# A Nanobody Against a Flavobacteriaceae ATPase

A phenylalanine juts from a helix of this Flavobacteriaceae ATPase, in a patch of isoleucines and polar side chains that faces our binder, a nanobody. Every structure and binding effect here is inferred by computation, and none has been observed.

Target sequence: MKRRHPLIIKEGKDTYRLGEFRGGLLLYDFEGILNYLEARGKMLFGSKFRIYPKNHTTLYKLSVYLIRDTRSCKRLGIDPDKGILLSGPKGCGKSCLIKLIRHLIPGQRFYELIPCHNIVFGFNCIGDHITRQYEDDRLYCFDNLGSEPMGNYAGDNRDVMGDILLIRNRLFRTHKVKCFATTRLTARDLEARYGHKVYKGMRELFNLITFNKGNRKKP

Starting nanobody: QVQLVETGGGLVQAGGSLRLSCAASGSTSGIIYMGWFRQAPGKEREFVATINVSAGITYYADSVKGRFTISRDNGKNMVYLQMHSLKPEDTAIYYCAAVVADPEDPYSYTKYWGQGTQVTVSS

Co-folded model of the target and the binder:
């Protein structure tokens, strides 16, 4: 009977090592993690999916965060108790990456990925029934934050995601409920889009991690 | 174009249960929400429940929370409203609704409505 190693993942005939067990400790291997993520990404997003070397630093930060390597987090300026705001240009694979990295945490799919546009469309249809949903203790990842339009319900013009970010910041301060997001905007653009009060709350809520665009057409 | 067809309405005694169904057909790949609204005689149409199709998140009006459950059939464009502990105040025409992303403008959406199904709760 073949025994499973906790750091070994088998998918079909392929075997991936994520690290080793040494002296009673699980020691993760970043190159092994990259190999697994690329293989998984090809399975989920197509055979042309690649993890480009210029994004290895960003992926290292995310890996260290997810496994809760507190020494490395401290060295990198990452607070493991805050959420992640993944910033990068359009087409860089941010949404794919945020879906993919959940597989590093065994047995957990702990956040729901929701396009910000869809939240605003819901607000336009049922008003504050939408915004009140985000007062709960579920984990959300708001996709493409900052790209959404203003909401309008019964003549009430609203910065819907701005309001939700204030709600999530309050939940984080009072109950430590994390929140995640992706954005095409820089920190400066986010402050211009949402204003100082909301942006200050975002700095409390998120670790900002920048993802460089992967060019799928470059060999 | 999306077409919505409701079924399952009828007459039920107070305290009873009903299950409404809504089937979506046509250009359904852009549906982002499906749900239910209702309209009693002499009143404005009001929100009852909706589900975010991709994330499975559900939303309820306060008046039905805990008594009604919205759900979606996997692999089909079907939405259900399970109604329990029905009250005479729940008497209304129940309309299925869908919010559909515009295929030519991804920042725009269209709302579609069904014809409605009557729910009558007697004392």
């Amino acid at each position: 009977m073949k025994r499973r190693h906790p750091l070994i993942i088998k998918e079909g005939k392929d075997t991936y090592r994520l690290g080793e067990f040494r002296g009673g400790l699980l020691l993760y291997d970043f190159e092994g993690i990259l190999n697994y993520l690329e293989a998984r990404g090809k399975m989920l997003f197509g055979s042309k999916f690649r993890i480009y070397p210029k994004n290895h630093t960003t992926l290292y930060k995310l890996s260290v965060y997810l496994i809760r390597d507190t020494r490395s987090c401290k060295r990198l300026g990452i607070d493991p108790d805050k959420g992640i705001l993944l910033s990068g240009p359009k087409g860089c694979g941010k949404s794919c990456l945020i879906k993919l990295i959940r597989h590093l945490i065994p047995g957990q799919r702990f956040y729901e990925l929701i396009p910000c546009h869809n939240i605003v469309f819901g607000f336009n249809c049922i008003g504050d029934h939408i915004t009140r949903q985000y007062e709960d203790d579920r984990l959300y990842c708001f996709d493409n934050l900052g790209s959404e339009p203003m909401g309008n319900y019964a003549g009430d013009n609203r910065d819907v995601m701005g309001d939700i970010l204030l709600i999530r910041n309050r939940l984080f301060r009072t109950h430590k409920v994390k929140c995640f997001a992706t954005t095409r905007l820089t920190a400066r653009d986010l402050e211009a889009r949402y204003g100082h009060k909301v942006y200050k709350g975002m700095r409390e809520l998120f670790n900002l991690i920048t993802f460089n665009k992967g060019n799928r057409k470059k060999p | 174009q999306v077409q919505l067809v409701e079924t399952g309405g009828g007459l039920v005694q107070a305290g009873g249960s009903l299950r409404l169904s809504c089937a979506a057909s046509g250009s359904t790949s852009g549906i982002i929400y499906m749900g239910w609204f209702r309209q009693a005689p002499g009143k404005e149409r009001e929100f009852v429940a909706t589900i975010n199709v991709s994330a499975g998140i559900t939303y309820y009006a306060d008046s039905v929370k805990g008594r009604f459950t919205i759900s979606r059939d996997n692999g089909k464009n079907m939405v259900y409203l399970q109604m329990h502990s029905l009250k005479p105040e729940d008497t209304a025409i129940y309309y299925c609704a869908a919010v559909v992303a515009d295929p030519e403008d991804p920042y725009s959406y269209t709302k579609y409505w069904g014809q409605g199904t009557q729910v009558t709760v007697s004392s």

Numbering runs sequentially along each chain, without an antibody scheme. Initially, the binder's CDR1 lies against target Asn118, Phe121 and Gly122, its framework covers Ile126 and His129, CDR2 reaches Gln133, and CDR3 meets His117, Phe121, Asn124 and Cys125. Each trial mutates the running best.

## CDR2 and the edge of CDR3

Problem: Does Y59S, in CDR2, weaken the interaction?

Solution: No, predicted binding is essentially unaffected. Binder Tyr59 packs against target Ile126, Ile130 and Gln133, whereas serine hydrogen-bonds to Gln133 and the His129 backbone. These bonds, with binder Thr50 now against Ile126, may offset the lost ring. The starting design stays.

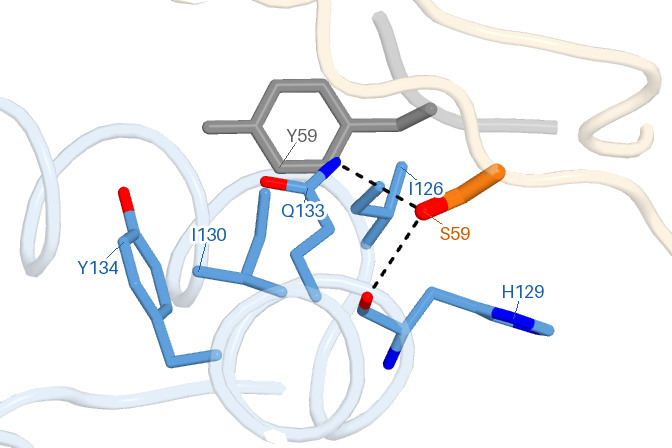
Y59S near target Ile126, His129 and Gln133, with the old side chain gray, the new one orange and the target blue. Dashes in these pictures mark polar contacts in a single prediction; some don't hold up in repeat predictions, and the text doesn't count them.

Problem: Is I57E, also in CDR2, likely to harm binding?

Solution: Yes, likely very harmful, so it is dropped. Binder Ile57 rests on target Gln133 and Tyr140; with glutamate, no reliable pose emerges. A charge may be costly to bury there.

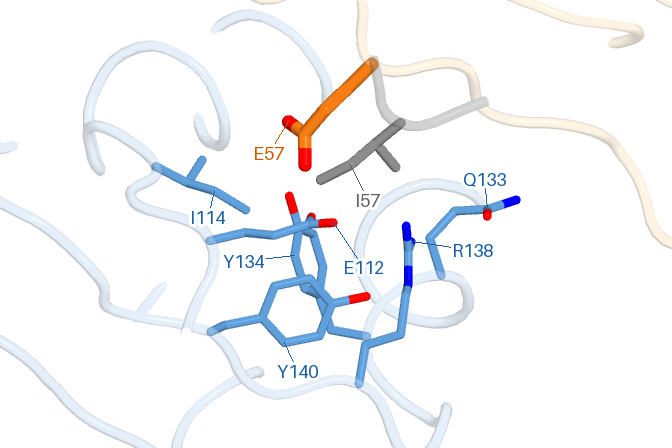
I57E near target Ile114, Gln133 and Tyr140.

Problem: Can you tell whether S108K, in CDR3, damages the interface?

Solution: No, it likely benefits binding, and joins the running best. Serine and lysine both merely graze target Phe121, so the contacts leave the gain unexplained.

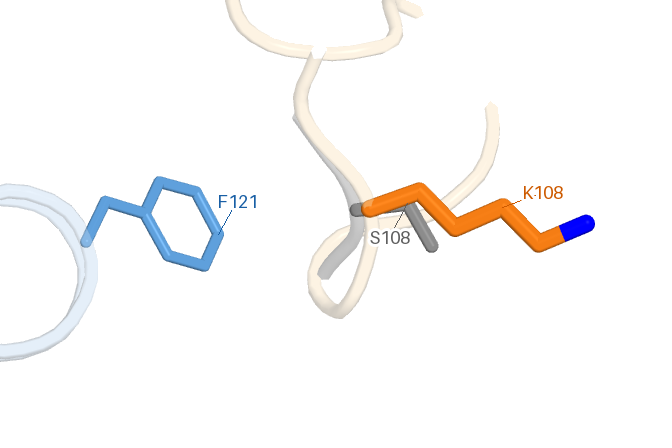
S108K beside target Phe121.

Problem: Does I57T weaken the interaction?

Solution: Yes, the predicted loss is severe, and isoleucine stays. Here binder Ile57 touches target Ile114, Gln133 and Tyr140, while threonine yields no dependable pose. Being smaller and more polar, it probably covers this patch poorly.

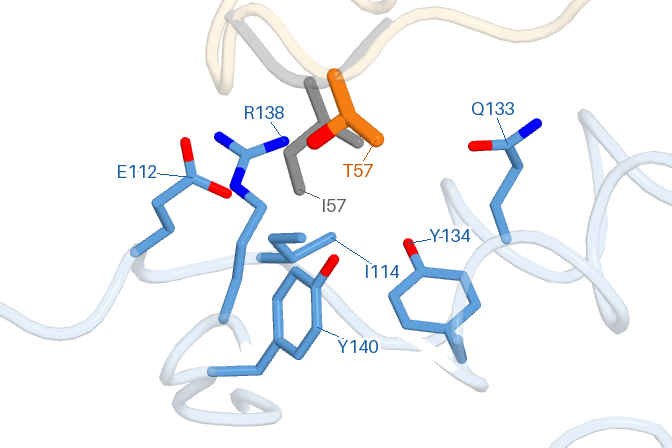
I57T near target Ile114, Gln133 and Tyr140.

Problem: Is T50R, in CDR2, likely to be harmful?

Solution: Yes, likely severely so, and it is discarded. Binder Thr50 only brushes target Ile126, yet arginine leaves the complex without a convincing pose. A long, charged side chain may not fit beside this hydrophobic residue.

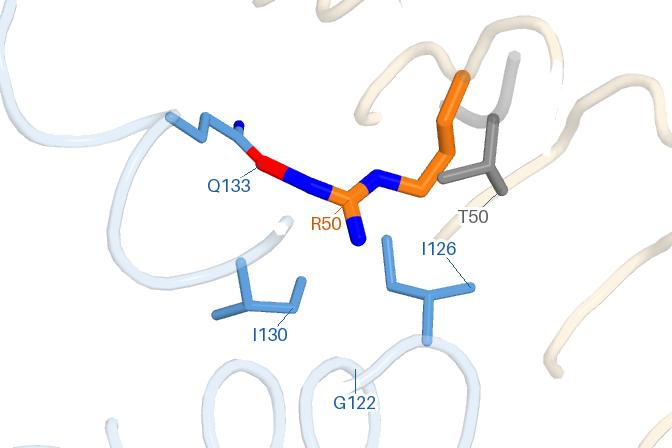
T50R near target Ile126 and Ile130.

Problem: Would you say K108L damages the interface?

Solution: Yes, binding likely suffers greatly, so lysine remains. Leucine, like lysine, scarcely reaches target Phe121, and binder Tyr59 even gains contact with Ile126. The contacts offer no explanation, though lysine may suit an exposed loop position better.

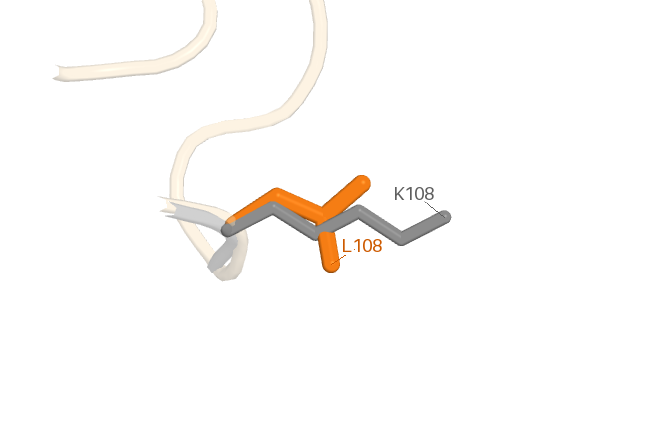
K108L, with no target residue close enough to draw.

Problem: Does Y59I weaken the interaction?

Solution: No, the modelled interaction tightens, and the mutation is kept. Binder Tyr59 now packs on target Ile130 and Gln133 and hydrogen-bonds to Tyr134; isoleucine instead meets Ile126, His129 and Gln133. A compact hydrophobic group may fit this helix better, although binder Tyr33 loses its packing on Asn118 and Ile57 leaves Ile114.

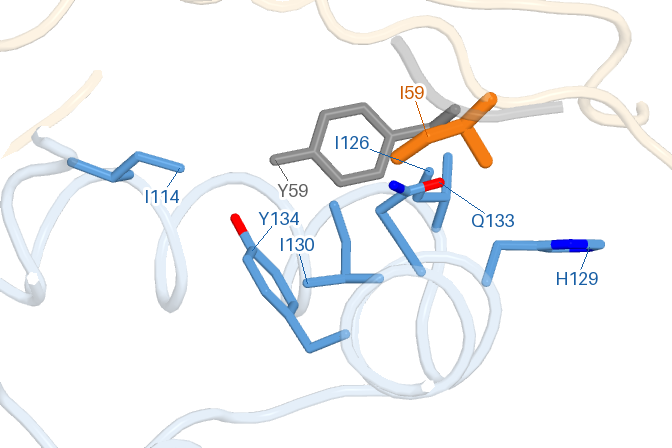
Y59I near target Ile126, His129, Gln133 and Tyr134.

Problem: With binder Ile59 in place, is I57T likely to be harmful?

Solution: Yes, likely harmful, though less drastically than before, and Ile57 stays. Threonine trades packing on target Gln133 and Tyr140 for a hydrogen bond to Gln133 and contact with Arg138, while binder Ile59 gains Ile130. These apparently cannot replace the hydrophobic cover.

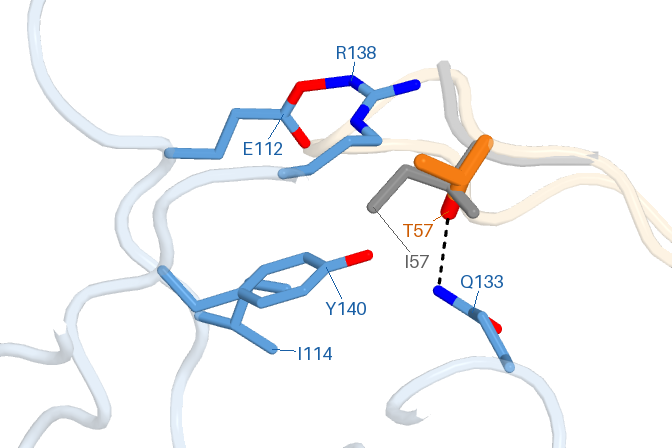
I57T near target Gln133, Arg138 and Tyr140.

## CDR3 and the target's Ile114 strand

Problem: Can you tell whether Y109H, in CDR3, damages the interface?

Solution: No, binding likely holds, but the running best is unchanged. Both rings lie against target Phe121 and Asn124, and binder Val99 picks up Cys125. The smaller ring seems sufficient.

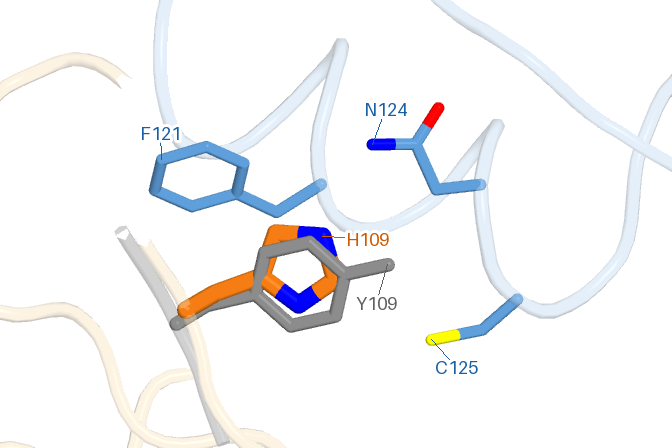
Y109H beside target Phe121 and Asn124.

Problem: Does N52L+K111V, spanning CDR2 and CDR3, weaken the interaction?

Solution: No, it is predicted to tighten, and both mutations carry forward. Binder Leu52 packs on target Ile114, which asparagine hardly reached, while Val111 largely gives up lysine's contact with Cys125. Binder Tyr107 gains contact with His117, Tyr109 hydrogen-bonds to Asn124, and Ile59 loses Ile126. Leucine against isoleucine is a plausible hydrophobic match, but neither mutation can be credited alone.

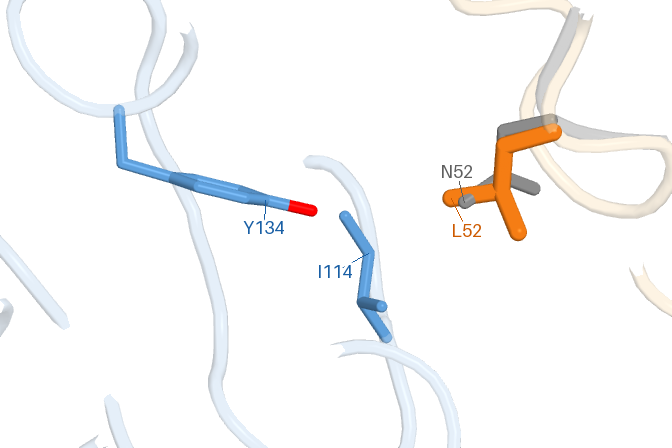
N52L near target Ile114 and Tyr134.

## CDR1, CDR2 and the loop around Tyr107

Problem: Is Y33S, in CDR1, likely to be harmful?

Solution: Yes, likely very harmful, so tyrosine stays. Binder Tyr33 hydrogen-bonds to the backbone of target Asn118 and packs on Gly122 and Ile130. Serine holds no steady contact, and binder Leu52 loses Ile114. Glycine, lacking a side chain, leaves room for a ring that serine probably cannot fill.

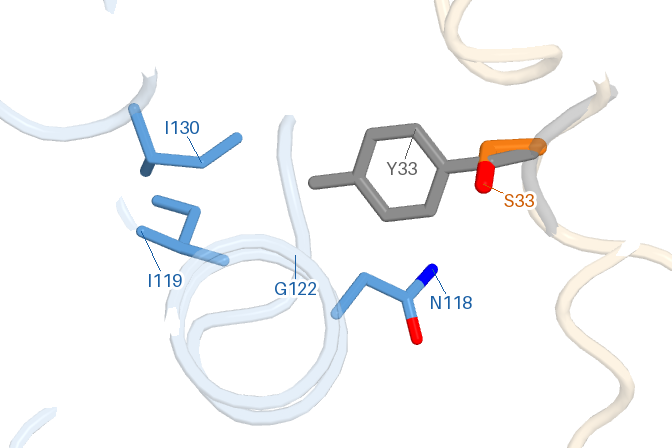
Y33S near target Asn118, Gly122 and Ile130.

Problem: Would you say Y107N, in CDR3, damages the interface?

Solution: No, binding likely holds, and the running best stands. Binder Tyr107 leans on target His117 and Ser147. Asparagine hydrogen-bonds to His117 instead, and binder Ile59 regains Ile126, perhaps an even exchange.

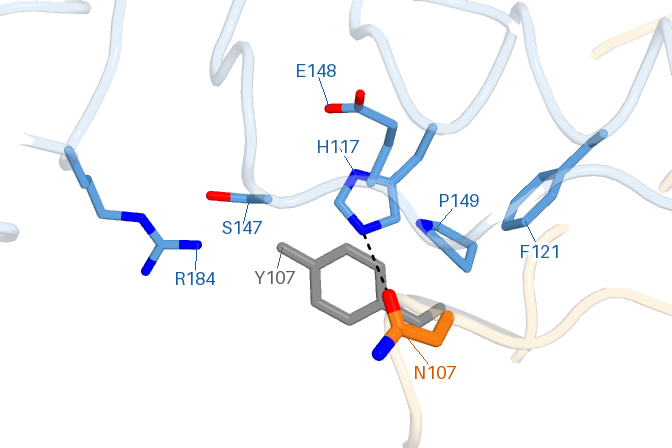
Y107N near target His117 and Ser147.

Problem: Does Y33L+I59F weaken the interaction?

Solution: Yes, sharply in the prediction, and neither is kept. Binder Leu33 loses the bond to target Asn118 and only skims Gly122 and Cys125. Phe59 adds Ile126 and Ile130 to isoleucine's contacts with His129 and Gln133. Binder Ile57 gains Arg138 and Val99 gains Cys125, but Leu52 loses Ile114. Y33S makes the missing tyrosine the likelier cause, though this pair cannot establish that.

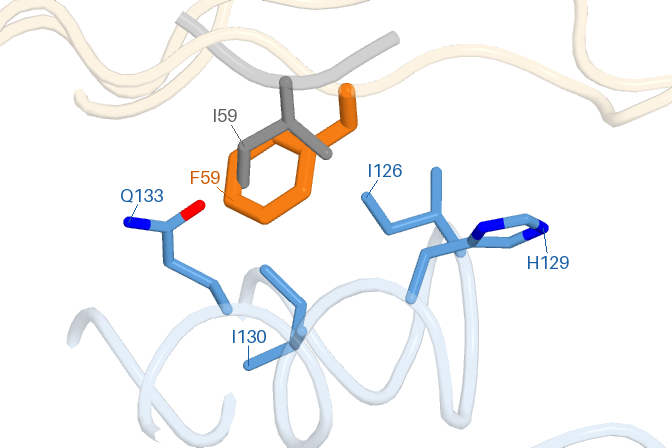
I59F near target Ile126, His129, Ile130 and Gln133.

Problem: Is Y107I likely to be harmful?

Solution: No, likely neutral, and it is not adopted. Isoleucine abandons target His117 and Ser147 and just grazes Phe121, suggesting that those tyrosine contacts contribute little.

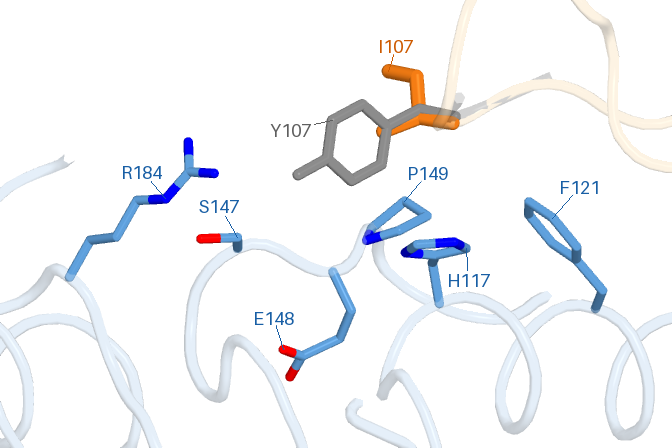
Y107I near target His117, Phe121 and Ser147.

Problem: Can you tell whether Y107F damages the interface?

Solution: No, binding likely holds, and Tyr107 remains. Phenylalanine keeps target His117 but loses Ser147, so the hydroxyl appears dispensable.

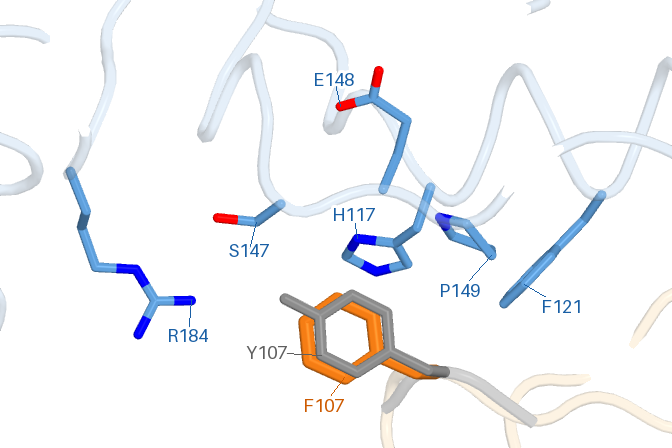
Y107F near target His117 and Ser147.

## The whole interface

The best design carries N52L+Y59I+S108K+K111V. Its interface is modelled with confidence, and its predicted binding is far better than the start's.

Final nanobody: QVQLVETGGGLVQAGGSLRLSCAASGSTSGIIYMGWFRQAPGKEREFVATILVSAGITIYADSVKGRFTISRDNGKNMVYLQMHSLKPEDTAIYYCAAVVADPEDPYKYTVYWGQGTQVTVSS

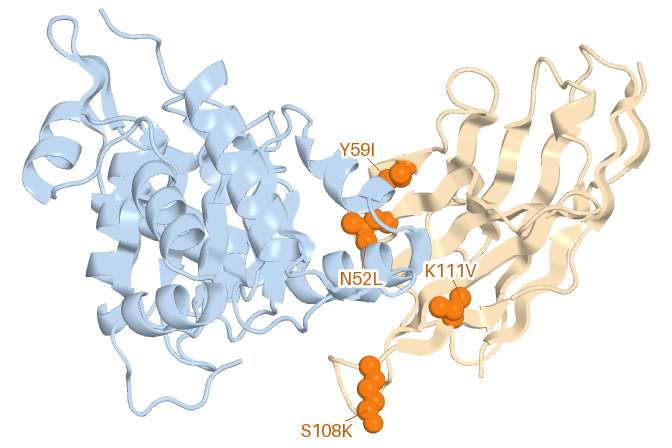
The final complex, with the target pale blue, the binder pale orange and mutated side chains as orange spheres.

What does this target want? The predictions favor tyrosine at binder position 33, covering target Gly122 and bonding to the Asn118 backbone, and isoleucine at 57 against Gln133. At binder position 59, isoleucine does best against target His129 and Gln133, although serine matches tyrosine. Binder Leu52, on target Ile114, is favored together with Val111, and Lys108 is favored for reasons the contacts do not reveal.

Binder Ile32, Phe37 and Phe47 also supply hydrophobic cover, over target Phe121, Ile126 and His129, but go untested. Binder position 109 accepts tyrosine or histidine against target Phe121, and 107 tolerates aromatic, aliphatic and polar side chains. The predictions advise against shrinking binder Tyr33, placing glutamate or threonine at 57, crowding arginine into 50, or putting leucine at 108.